# Reshaping a minibinder for a bacterial FHA domain-containing protein

Target, a bacterial FHA domain-containing protein: MSGQLPTDEPVTQGETTQTHEVAKFLRNYHVALVTLEGPGEGENVPVTRLPFIIGRGNQATMIIDNETISRNHAEIRLSADGRLEVLDKGSSNGSFVNGERVTAALIDDGDQIRFGAARFELALEERPQRVPISV

Starting design, a 92-residue minibinder with four helices: LSKIFKIYLEEYKDYKEEFGSPNLAFLIVLQAIGDDAEDYGFKDLVEDIERLWNEFEKKVLENPFEEVSEEYMEEMLKKLEEILEKFEKRMQ

A model of the two together, with the target as the first chain:
Amino acid sequence: MSGQLPTDEPVTQGETTQTHEVAKFLRNYHVALVTLEGPGEGENVPVTRLPFIIGRGNQATMIIDNETISRNHAEIRLSADGRLEVLDKGSSNGSFVNGERVTAALIDDGDQIRFGAARFELALEERPQRVPISV
Amino acid sequence: LSKIFKIYLEEYKDYKEEFGSPNLAFLIVLQAIGDDAEDYGFKDLVEDIERLWNEFEKKVLENPFEEVSEEYMEEMLKKLEEILEKFEKRMQ
Repeated sequence: MSGQLPTDEPVTQGETTQTHEVAKFLRNYHVALVTLEGPGEGENVPVTRLPFIIGRGNQATMIIDNETISRNHAEIRLSADGRLEVLDKGSSNGSFVNGERVTAALIDDGDQIRFGAARFELALEERPQRVPISV
Repeated sequence: LSKIFKIYLEEYKDYKEEFGSPNLAFLIVLQAIGDDAEDYGFKDLVEDIERLWNEFEKKVLENPFEEVSEEYMEEMLKKLEEILEKFEKRMQ
């Protein structure tokens, strides 16, 4: 599906619409997972694409080499509303937002997210505004 | 060589480094150019950018887990340069 239809009507379906919204989101927001517990404690993990795949497997965007993490554990994605959302992919040890087990949950700046024994804080910050082009 | 092309090309390179994705970097820069052209009221240039977006995105969706080739990206950047030469002339 494409984000360019014969009119200016919104298109809410297909990869073309999602591609545009993802690019817009990542241009406007700096997104990172701050590691609170687990491998890399204290480090920022930039979220450089959406969907952002978390797991122990080599297909993940963020690979966590920890036995409590499923191969395809979870992903962070952009919801239809343009908000960040965590989706558990049927993990063995679960995904948690602010201590509550979730299948899917909207997330925002400062939320704590846990995958197995690895715990993170979501850092979501509006990027500095671009200087408009001029001659 | 267009001054504004140089500026957007540096933005492209910065995004490419930050995201590790030439595809995403190019799409983000196209959005920025479209926004700037719209701010100037240059609807024809907004349409030119939309057409280039659609062409590029079609290529990306053929292999969504791969970056386009360097040769294809060079072709796209040349098309972008042509649009930006028109943009710069209209700004004057």

The site on the target includes a helical stretch (T19, H20, A23, K24, L26 and R27), H30 on a strand, T48 in a loop, and a loop near the chain's end (R127, R130 and P132 through V135). Every structure here is a model, and every verdict on binding comes from computation rather than measurement. Each candidate is made from the running best and compared with it.

## 1. Q31I

Q: Binder Q31, in helix 2, hydrogen-bonds to target H20 and the backbone of H20 and K24, and rests against A23, K24 and R27. I'm tempted to drop Q31I from the panel. Would that mean missing a better predicted binder?

A: No, it is predicted to bind about the same, so the starting design stays. Isoleucine cannot make those hydrogen bonds but lies against target H20, A23 and K24. Compact nonpolar packing may make up for the loss.

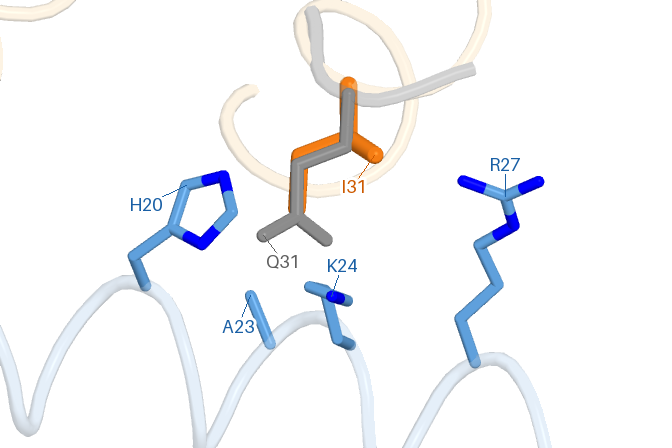
Q31I beside target H20, A23, K24 and R27, with the old side chain gray, the new one orange and the target's residues blue. The close-ups each come from a single predicted structure, whose polar contacts are dashed; some don't hold up in repeat predictions, and the text doesn't count them.

## 2. I28M

Q: Binder I28, in helix 2, touches target A23 and R27. Does the I28M variant lose predicted affinity?

A: No, it gains predicted affinity and becomes the running best. Methionine keeps both contacts and adds target L26, probably because its longer, flexible chain reaches farther along the target helix. Elsewhere, binder Y15 now meets target R27, and binder D36 meets target P132.

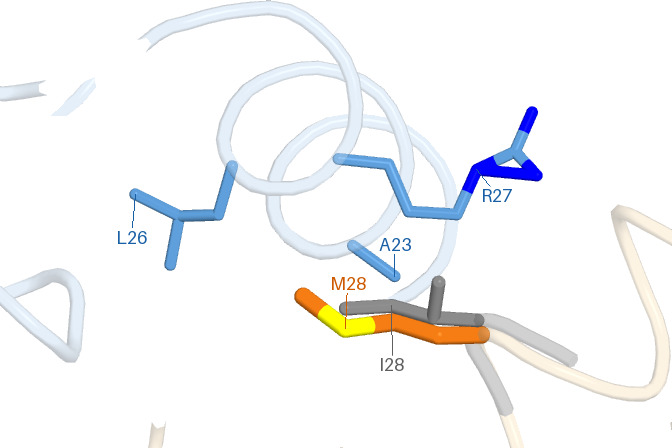
I28M with target A23, L26 and R27.

## 3. A32G and L61N

Q: Binder A32, in helix 2, sits against target R130, while binder L61, in helix 3, only grazes target T16. Does A32G with L61N cost us any predicted binding?

A: Yes, predicted binding falls sharply, and neither mutation is kept. G32 just brushes target R27 and R130, and N61 has no lasting target contact. Binder D36 also loses its hold on target P132 and the I133 backbone. Glycine removes a methyl group and tends to loosen helices, which could explain this, though L61N may contribute.

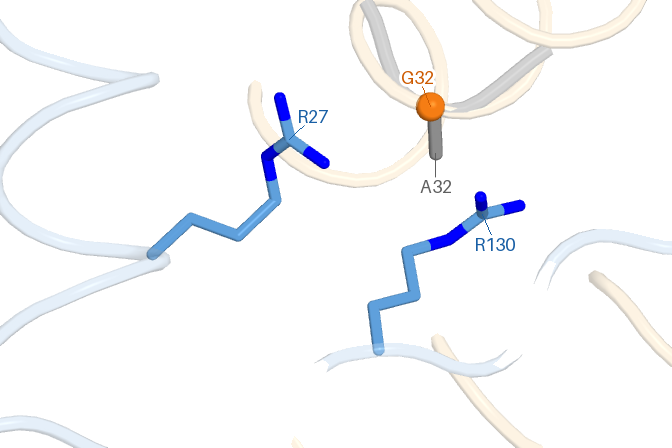
A32G with target R27 and R130.

## 4. E11W and E57Y

Q: Binder E11, in helix 1, forms a salt bridge with target R130, and binder E57, in helix 3, lightly touches target T19. Would dropping E11W with E57Y mean missing a better predicted binder?

A: No, drop it; predicted binding declines steeply. The model cannot place this variant reliably, so its contacts are unknown. Losing the salt bridge or accommodating bulky rings could be responsible, and the two mutations cannot be separated.

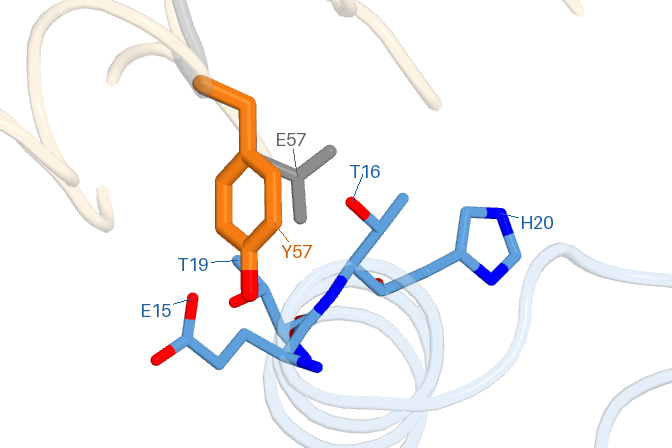
E57Y in a superposition, with target E15, T16, T19 and H20.

## 5. D39Y and E88N

Q: Binder D39, in helix 2, skims target P132, and binder E88, in helix 4, has no regular target partner. Does the variant with D39Y and E88N lose predicted affinity?

A: No, it gains predicted affinity, and both mutations join I28M in the running best. Y39 settles against target P132, while N88 still makes no consistent contact. Aromatic rings pair well with proline, so tyrosine is a plausible cause, although it is not tested alone.

Other contacts rearrange. Binder I4 gains target V135, and binder E11 adds packing against target R130. Binder I7 and D36 stop packing against target I133, and binder M91 leaves target S134.

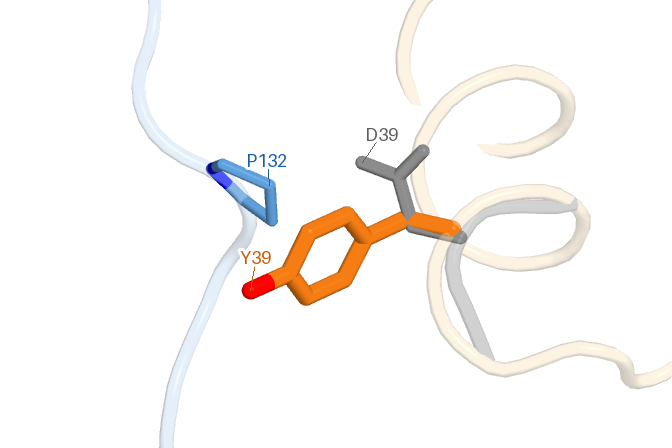
D39Y with target P132.

## 6. F65N

Q: Binder F65 lies in a loop and has no lasting contact with the target. Does F65N cost us any predicted binding?

A: No cost; predicted binding holds, and the running best is unchanged. Asparagine makes no lasting contact either, which probably explains why so different a side chain matters so little.

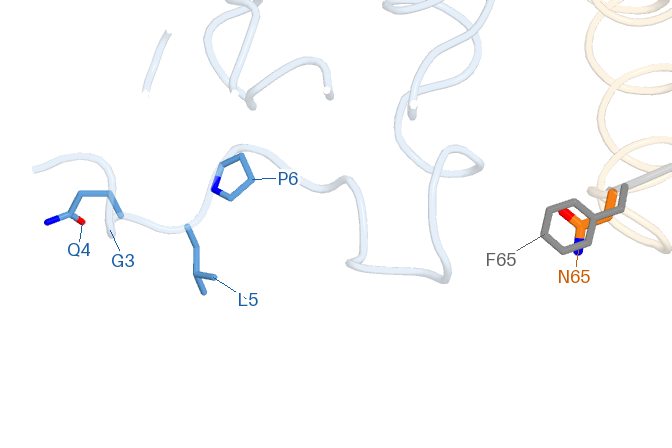
F65N with target G3, Q4, L5 and P6.

## 7. I4V and A32I

Q: Binder I4, in helix 1, rests against target I133 and V135, and binder A32 against target R130. I'm tempted to drop I4V with A32I. Would I miss a better predicted binder?

A: No, drop it; predicted binding is much weaker. V4 and I32 touch the same target residues as before, yet the binder adopts a different pose. The contacts alone do not explain the loss. The larger, branched side chain at 32 may force the move, but this pair cannot establish that.

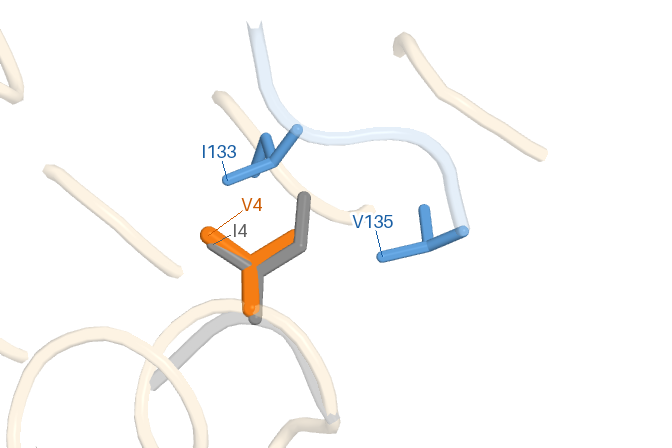
I4V in a superposition, with target I133 and V135.

## 8. Q31F

Q: In the running best, binder Q31 nestles among target H20, A23, K24 and R27, hydrogen-bonding to H20, R27 and the backbone of H20 and K24. Does the Q31F variant lose predicted affinity?

A: Yes, much of the predicted affinity is lost, and glutamine stays. Phenylalanine touches target H20, K24 and R27, without the hydrogen bonds or the A23 contact. The pose shifts: binder F87 reaches target I133, but binder E11 no longer packs against target R130, nor binder W53 against target T19. Since isoleucine was tolerated in the starting design, the ring's bulk is a likelier problem than missing hydrogen bonds alone.

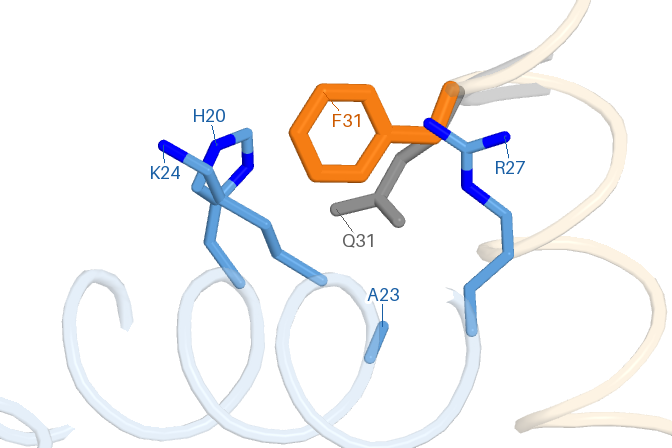
Q31F with target H20, A23, K24 and R27.

## 9. I4V and N54A

Q: Binder I4 touches target I133 and V135, while binder N54, in helix 3, has no regular target partner. Does I4V with N54A cost us any predicted binding?

A: No cost; predicted binding is about level, and the running best stands. The shorter V4 keeps target I133 but loses V135, and A54 makes no lasting contact. The pose shifts and binder I7 regains target I133, perhaps compensating. Valine's tolerance here points toward A32I as the trouble in candidate 7.

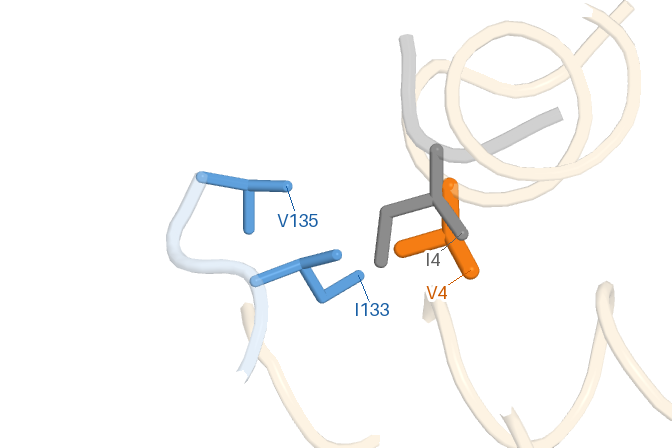
I4V with target I133 and V135.

## 10. L24W

Q: Binder L24, in helix 2, lies against target A23. Would leaving L24W off the panel mean missing a better predicted binder?

A: No, leave it off; predicted binding drops heavily. Tryptophan touches target V22 as well as A23, but the pose shifts. Binder M28 loses target A23, binder Q31 loses its bond to the target H20 backbone, and binder E11 loses its packing against target R130. The large ring seems to gain its contact by displacing its neighbors.

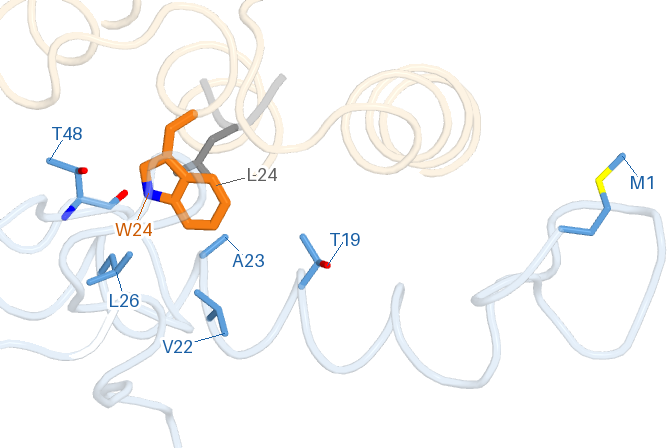
L24W with target T19, V22, A23, L26 and T48.

## 11. A32I and E74K

Q: Binder A32 meets target R130, whereas binder E74, in helix 4, has no consistent target contact. Does the variant with A32I and E74K lose predicted affinity?

A: Yes, the predicted loss is large, and neither mutation is kept. I32 still touches target R130 and K74 finds no steady partner, but the binder sits in a different pose. Both A32I candidates fare this way, suggesting there is little room at 32, although the mutation is never tested alone.

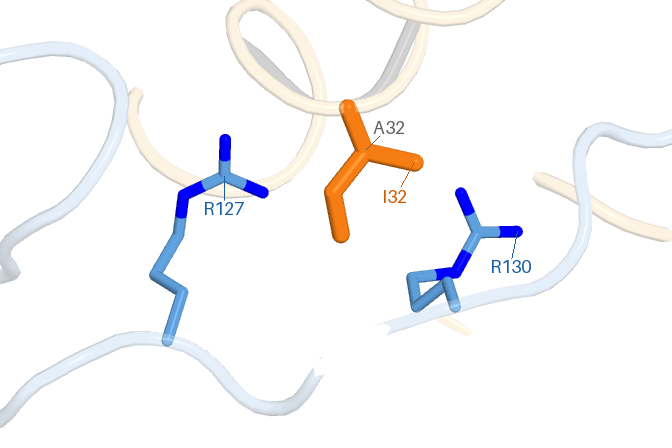
A32I in a superposition, with target R127 and R130.

## 12. F19D

Q: Binder F19, in helix 1, leans against target L26 and T48. Does F19D cost us any predicted binding?

A: Yes, a great deal of predicted binding is lost, so phenylalanine stays. The binder takes a different pose, in which aspartate merely brushes target N44. A short, charged side chain probably cannot replace the ring's cover over this largely nonpolar patch.

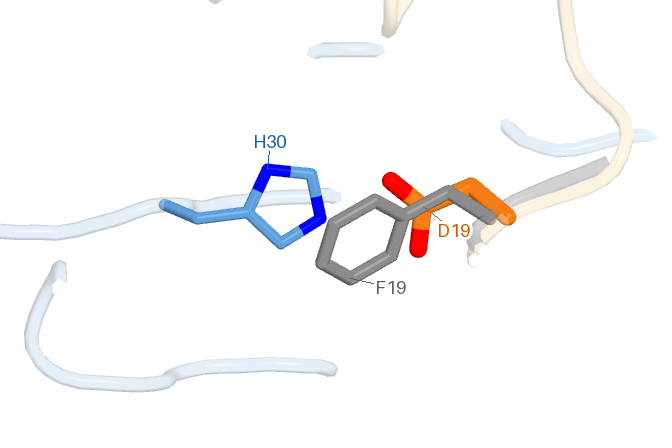
F19D in a superposition, with target H30.

## 13. D35E

Q: Binder D35, in helix 2, forms a salt bridge with target R27. I'm tempted to drop D35E. Would that mean missing a better predicted binder?

A: No, it is predicted to bind about the same, and the running best keeps aspartate. The pose shifts, but glutamate preserves the salt bridge to target R27. The negative charge appears to matter more than the exact length.

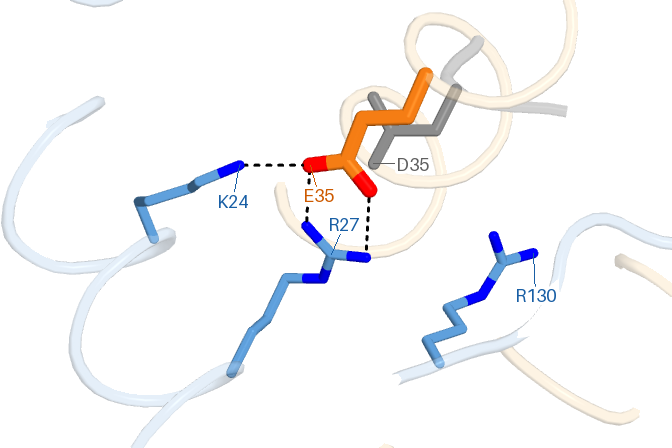
D35E with target K24, R27 and R130.

## 14. M91G

Q: Binder M91, near the end of helix 4, touches target V135. Does the M91G variant lose predicted affinity?

A: Yes, predicted affinity falls a long way, and methionine is retained. No dependable pose emerges, so any explanation is tentative. Glycine removes the nonpolar side chain that met target V135 and may also fray the helix end.

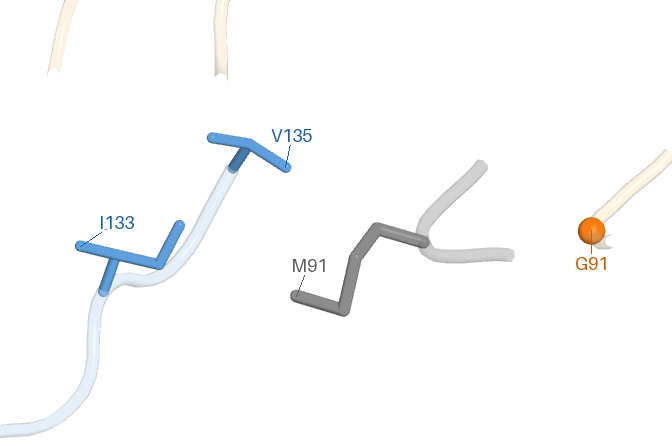
M91G in a superposition, with target I133 and V135.

## 15. L24P

Q: Binder L24 rests against target A23 from helix 2. Does L24P cost us any predicted binding?

A: Yes, the predicted cost is heavy, and leucine stays. The pose shifts, leaving proline only faintly in touch with target H30 and N44. Binder F19 trades target L26 for H30, binder Y15 loses target R27, and binder E11 loses its packing against target R130. Binder I7 gains target I133, but binder E18 comes close to the like charge of target E125.

Proline may distort the helix. Together with L24W, this suggests that leucine's size and shape help seat the binder.

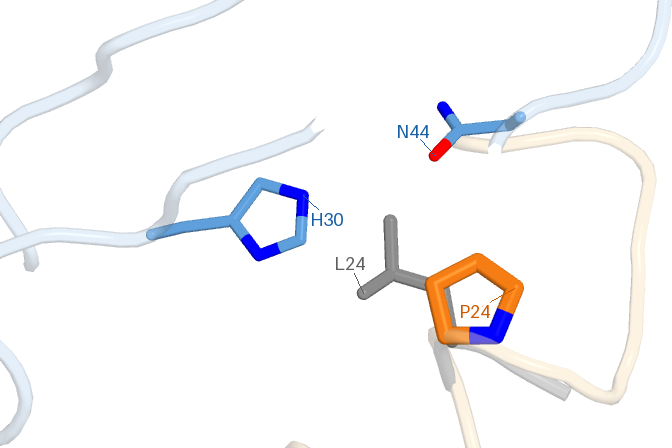
L24P in a superposition, with target H30 and N44.

## 16. D36W

Q: Binder D36, in helix 2, forms a salt bridge with target R130, touches P132 and hydrogen-bonds to the I133 backbone. If I drop D36W, would I miss a better predicted binder?

A: No, drop it; predicted binding declines severely, and the model finds no trustworthy placement. Tryptophan cannot form the salt bridge and probably crowds the target loop that aspartate fits against.

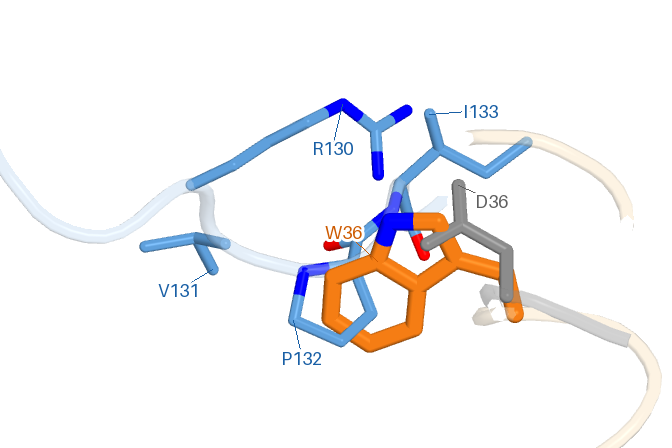
D36W in a superposition, with target R130, V131, P132 and I133.

## The final design

The best design overall is candidate 5, which carries I28M, D39Y and E88N. It is predicted to bind far better than the starting design, and its interface is modelled with confidence.

Final sequence: LSKIFKIYLEEYKDYKEEFGSPNLAFLMVLQAIGDDAEYYGFKDLVEDIERLWNEFEKKVLENPFEEVSEEYMEEMLKKLEEILEKFNKRMQ

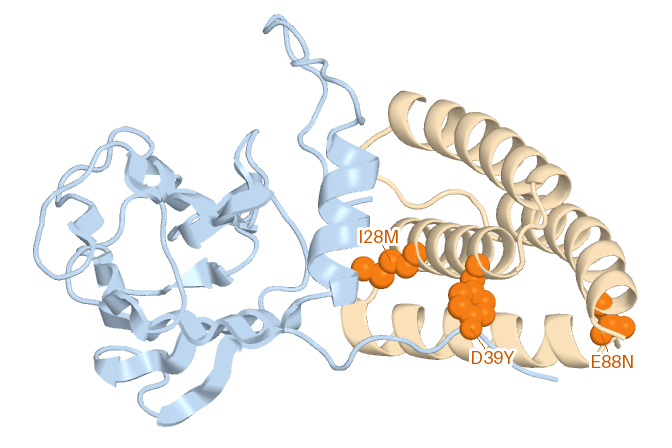
The whole final complex, with the target pale blue, the binder pale orange and the side chains that differ from the start as orange spheres.

## What this target wants from a binder

Along the target helix, the predictions favor well-fitted nonpolar side chains: binder F19 against target L26 and T48, binder L24 against target A23, and binder M28 across target A23, L26 and R27. Position 31 accepts glutamine or, in the starting design, isoleucine.

The target's arginines are met by acids. Binder D35 pairs with R27, and glutamate serves about as well. Binder E11 and D36 pair with R130, and binder E18 with R127, though E18 is never varied. Alanine appears to suit binder position 32, beside target R130.

Along the target's terminal loop, the predictions favor nonpolar cover: binder M91 on V135, isoleucine or valine at binder position 4 on I133, and probably binder Y39 on P132.

They disfavor large rings at binder positions 24, 31 and 36, proline at 24, aspartate at 19 and glycine at 91. Glycine or isoleucine at 32, and E11W with E57Y, also look risky, though that evidence comes only from paired mutations.